Engineer: The target is the ATP synthase epsilon chain from Nocardioides: MANTMRVALVAADREVWSGEATVVNARTLAGEIGIMANHTPIMSVLAEGQVDVRTVDDGHWVAAIDGGFISVAHNEVSLLCEHAEISHESNYDEAKRLLEEAKARSEAAS

The starting nanobody, numbered sequentially along its chain, is: QVQLVESGGGMVQPGGSLRLSCAASGFIRKSSINSWVRRAPGKGPEWVSVIHWALGYTSYADSVEGRFTISRDNAKNTLYLQMNSLKPEDTALYYCARIRSRRNKVYLYWGQGTQVTVSS

Analyst: All structures and binding outcomes discussed here are computed predictions, not measurements.

Engineer: What does A54P do in the binder's CDR2?

Analyst: It is predicted to be helpful. Alanine only grazes target A12, whereas proline rests against it. The ring probably adds nonpolar contact and may also stiffen the loop. A54P joins the parent sequence, the running best on which each candidate is built.

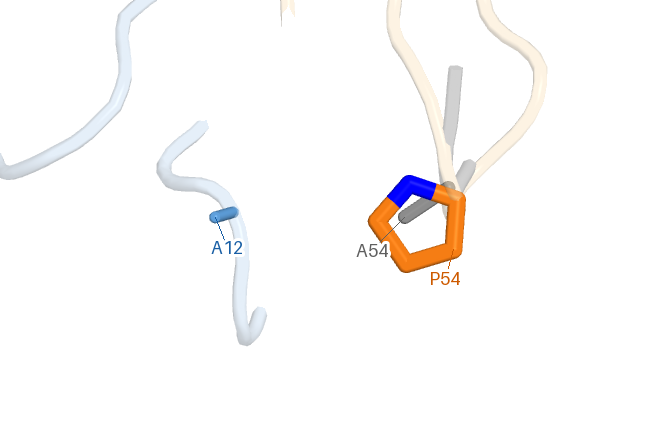
A54P beside target A12, with the old side chain gray, the new one orange and target residues blue. Each close-up shows one of several predicted models, with close polar atoms joined by dashes; a bond that most other predictions lack is treated as absent in the text.

Engineer: And L55R, next door?

Analyst: The modelled interface improves. Like leucine, arginine lies against target V10 and R14. Binder Y57 gains target A8, while binder H52 and I99 lose target A12 and F69, respectively. Arginine's stem can stand in for a hydrophobic side chain, but these contacts do not clearly explain the gain. L55R is carried forward.

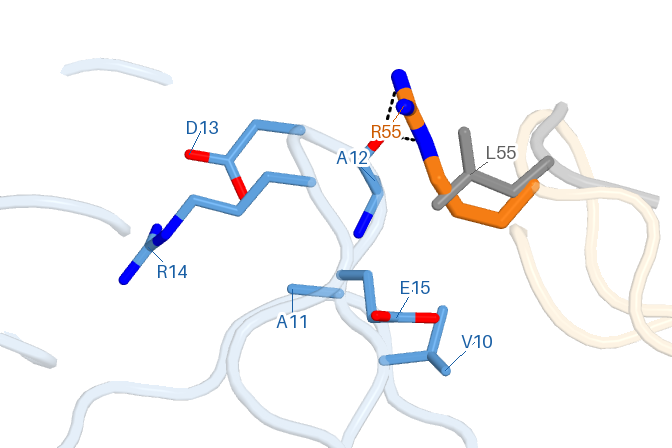
L55R with the target stretch from V10 to E15.

Engineer: Suppose CDR2 takes H52N and R55G together.

Analyst: That pair is predicted to be very harmful. Histidine contacts target V10 and L80 and hydrogen-bonds to the C81 backbone, while asparagine only skims V10 and A11. Glycine gives up arginine's hold on target V10 and R14, and binder Y57 trades its hydrogen bond with target E15 for one with S78. This candidate alone cannot apportion the blame.

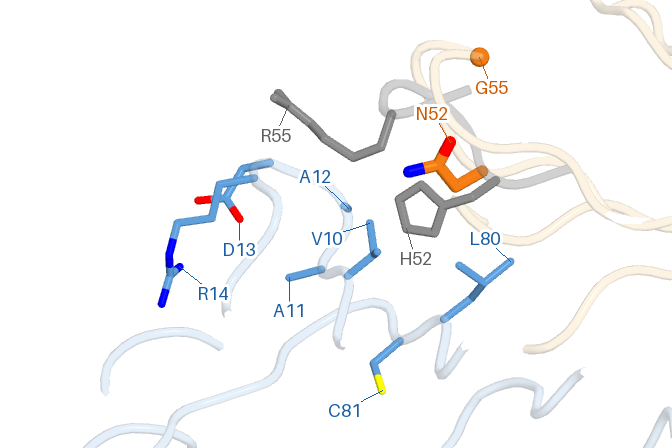
H52N and R55G with target V10, R14, L80 and C81.

Engineer: How does R55N compare with the parent sequence?

Analyst: The modelled interface deteriorates sharply. Arginine's packing against target V10 and R14 gives way to faint contact with V10, A11 and A12. Asparagine is polar too, but seems too short to cover the same surface.

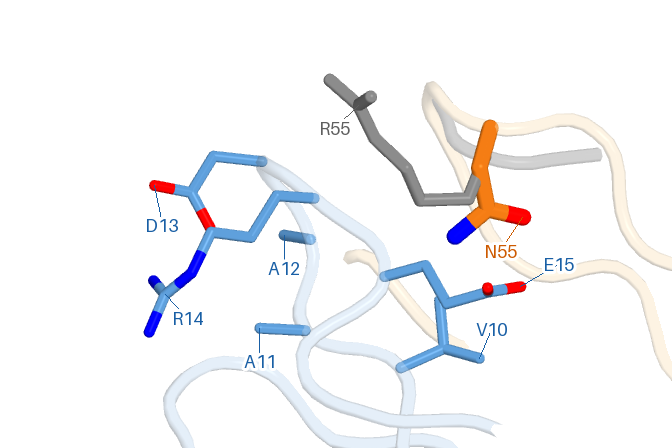
R55N with target residues V10 through E15.

Engineer: What about S59G, further along CDR2?

Analyst: It is predicted to be harmless, with essentially no change. Serine's hydrogen bond to target S71 disappears, and glycine hardly reaches M43 or S71. That bond apparently contributes little, perhaps because water can replace it. The parent sequence stays as it is.

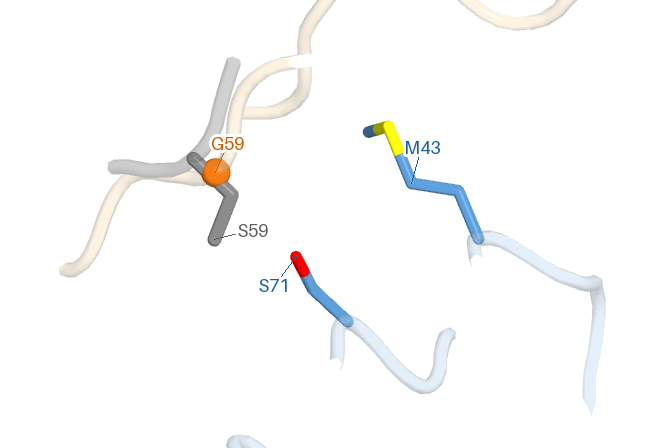
S59G beside target M43 and S71.

Engineer: What happens with Y57K in the same loop?

Analyst: A large deterioration appears in the modelled interface. Tyrosine covers target A8, V10 and L80 and hydrogen-bonds to E15. Lysine scarcely engages E15 despite their opposite charges, and the packing is gone. This site seems to suit a broad nonpolar ring with a polar tip.

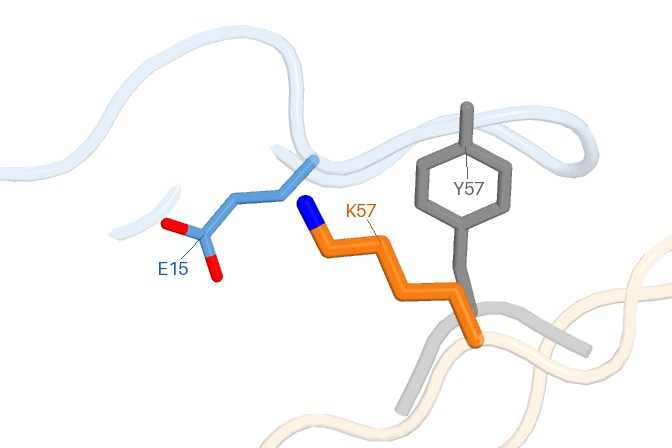
Y57K near target E15, with the old binder overlaid on the new pose.

Engineer: Moving to CDR3, how does S101Y fare?

Analyst: It is predicted to be harmful. Serine hydrogen-bonds to target E48 and touches D66. Tyrosine instead bonds to the backbone of target L46 and G68 and lies along D66, G67 and G68. Meanwhile, binder I33 loses target C81, and binder V106 shifts from target A47 to L29. Accommodating the ring may cost more than its new contacts return.

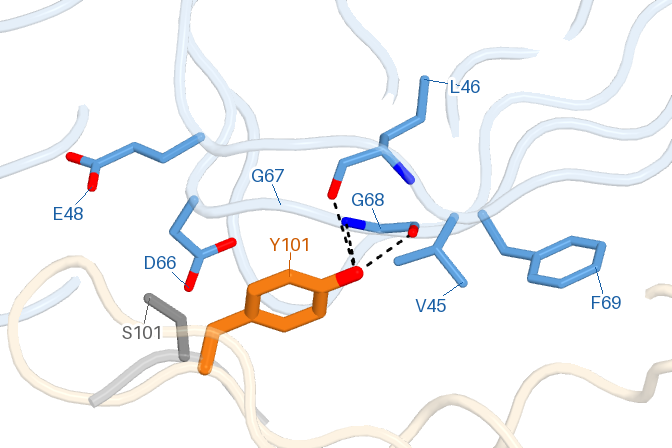
S101Y with target L46, E48 and D66 through F69.

Engineer: And S32L in CDR1?

Analyst: The modelled interface deteriorates. Leucine keeps serine's contact with target E82 and adds A12. However, binder P54 loses that same alanine, and binder I33 comes away from target F69 and L80. The larger side chain plausibly gains its contact at its neighbors' expense.

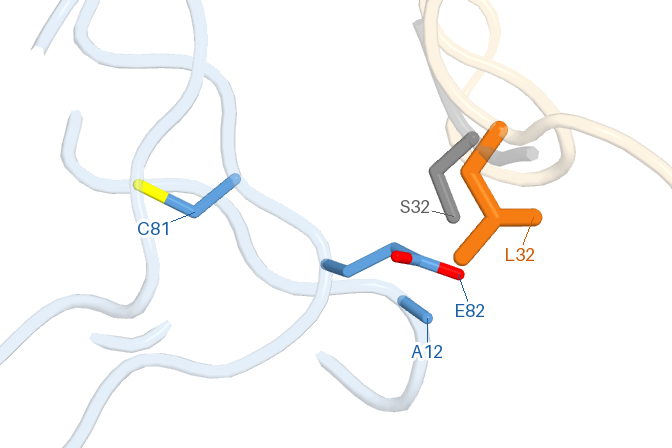
S32L beside target A12, C81 and E82.

Engineer: Back in CDR2, what comes of V50M?

Analyst: This substitution is predicted to be strongly harmful. Valine meets the target's hydrophobic strand residues M43, F69 and L80. Methionine retains F69 and L80 but loses M43, and binder S101 no longer bonds to target E48. Both side chains are nonpolar, so valine's compact, branched shape is probably what matters.

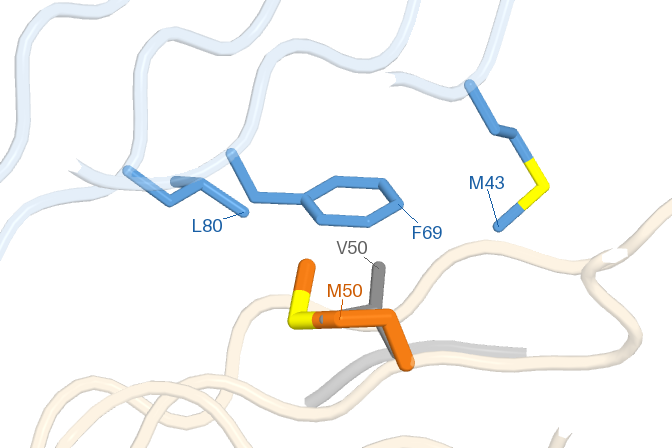
V50M with target M43, F69 and L80.

Engineer: What does R55G do by itself?

Analyst: The modelled interface deteriorates severely. With no side chain to lay against target V10 and R14, glycine makes no lasting contact. Binder S32 and I33 also lose target E82 and F69, respectively, suggesting effects beyond CDR2. R55G therefore does not need H52N to cause damage.

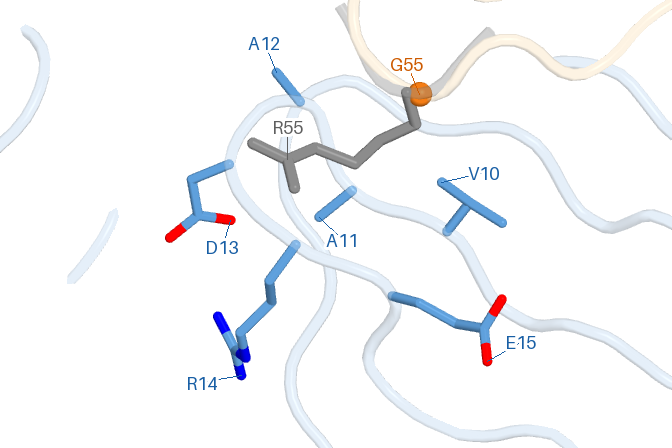
R55G alongside target V10 through E15.

Engineer: Consider a candidate combining Y57M in CDR2 with S101N in CDR3.

Analyst: Together they are predicted to be very harmful. Methionine preserves tyrosine's contact with target V10 and L80, but loses A8 and the hydrogen bond to E15. Asparagine keeps serine's interactions with target E48 and D66 and adds a bond to the D66 backbone. Losing tyrosine looks the likelier cause, although neither substitution is isolated.

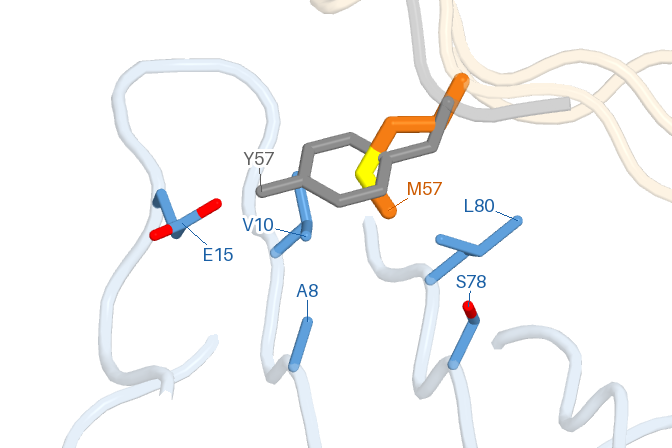
Y57M with target A8, V10, E15, S78 and L80.

Engineer: And H52N alone?

Analyst: The modelled interface deteriorates greatly. Asparagine keeps histidine's contact with target L80 and its bond to the C81 backbone, but exchanges packing against V10 for a backbone hydrogen bond. Binder Y57 loses its bond to target E15, as it does when H52N accompanies R55G. The histidine ring may both cover the target's valine and help position that tyrosine.

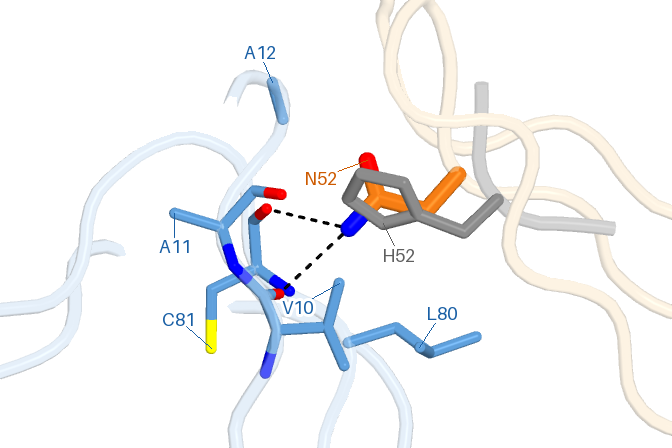
H52N with target V10, A11, A12, L80 and C81.

Engineer: How does S59W turn out?

Analyst: It is predicted to be highly harmful. Tryptophan replaces serine's hydrogen bond to target S71 with packing against M43 and S71, while binder V50 loses target L80. Since glycine drops the same bond harmlessly, excess bulk is the more plausible problem.

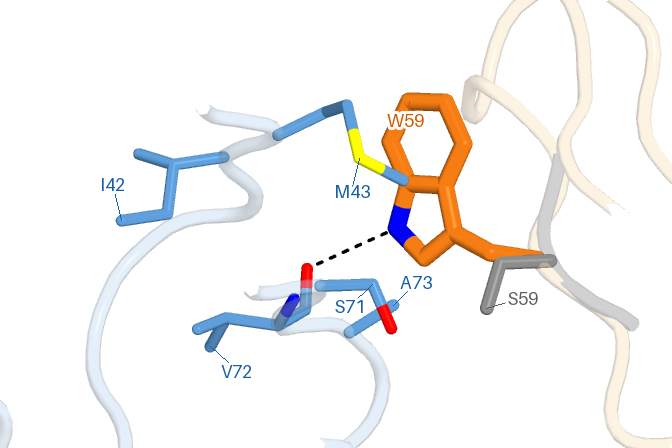
S59W among target I42, M43, S71, V72 and A73.

Engineer: What is the outcome for R55K?

Analyst: The modelled interface deteriorates markedly. Lysine still meets target V10 and R14 and adds D13, yet binder S32, I33 and Y57 lose target E82, F69 and A8, respectively. Positive charge and reach appear insufficient. Arginine's flat guanidinium group may matter, though the local contacts do not establish why.

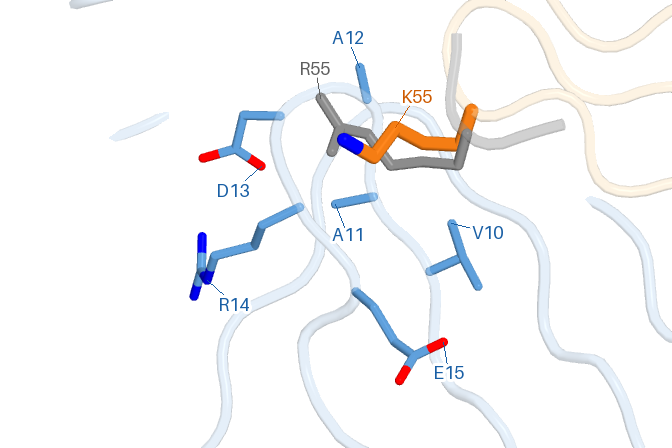
R55K with target V10, D13, R14 and their neighbors.

Engineer: What about S59I in CDR2 together with L108I in CDR3?

Analyst: The pair is predicted to be helpful. In place of serine's bond to target S71, binder I59 nestles against target M43, S71 and L80. Binder position 108 stays peripheral, brushing target V45 before and both L29 and V45 afterward. Binder D62 gains a hydrogen bond to target H74, although binder I33, V50 and Y57 each shed some packing.

A medium-sized hydrophobic residue at 59 may fill space that serine and glycine leave open and tryptophan overfills. The credit cannot be separated, however, and both substitutions enter the parent sequence.

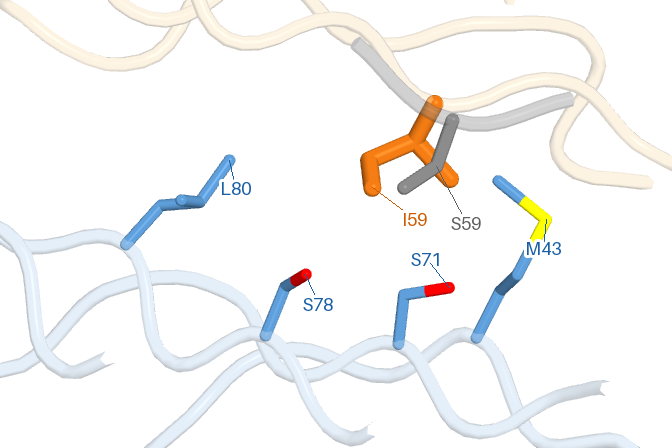
S59I with target M43, S71, S78 and L80.

Engineer: On that parent sequence, what does R55G do alongside R100E in CDR3?

Analyst: The modelled interface deteriorates steeply. Glycine forfeits arginine's packing against target V10 and R14, plus the bond it makes to the A12 backbone in this parent sequence. R100E removes a salt bridge to target E82, and the glutamate finds no stable partner, possibly through charge repulsion. R55G alone is very harmful in the earlier background, so the share due to R100E is unknown.

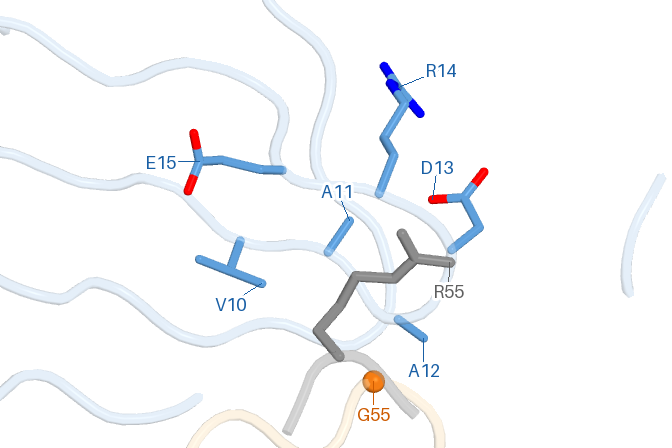
R55G with target V10, A12, R14 and adjacent residues.

Engineer: Which design is best overall?

Analyst: The one carrying A54P, L55R, S59I and L108I. Its modelled interface improves greatly over the start and is predicted with confidence. Its sequence is: QVQLVESGGGMVQPGGSLRLSCAASGFIRKSSINSWVRRAPGKGPEWVSVIHWPRGYTIYADSVEGRFTISRDNAKNTLYLQMNSLKPEDTALYYCARIRSRRNKVYIYWGQGTQVTVSS

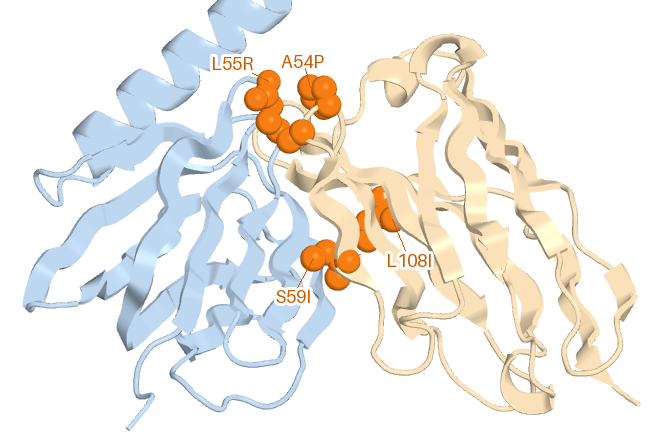
The whole final complex, with the target pale blue, the binder pale orange and side chains that differ from the start as orange spheres.

Engineer: What does this target want from a binder?

Analyst: The predictions favor closely fitted coverage of the target's hydrophobic strand residues V10, M43, V45, F69 and L80, much of it by CDR2. On the binder, that means compact valine at 50, histidine at 52 for ring packing and a backbone bond, proline at 54 against target A12, arginine at 55 along target V10 and R14, and tyrosine at 57 to combine packing with a bond to target E15. Isoleucine at 59 is favored, at least alongside I108.

Binder I33, framework W47 and I99 extend the nonpolar contact, and binder R100 pairs with target E82, though no candidate isolates their contributions.

The predictions disfavor glycine, asparagine or even lysine at binder position 55, and replacing the rings at 52 and 57 with asparagine and lysine, respectively. They also argue against the added bulk of leucine at 32, methionine at 50, tryptophan at 59 and tyrosine at 101, each of which comes with lost contacts elsewhere in the interface.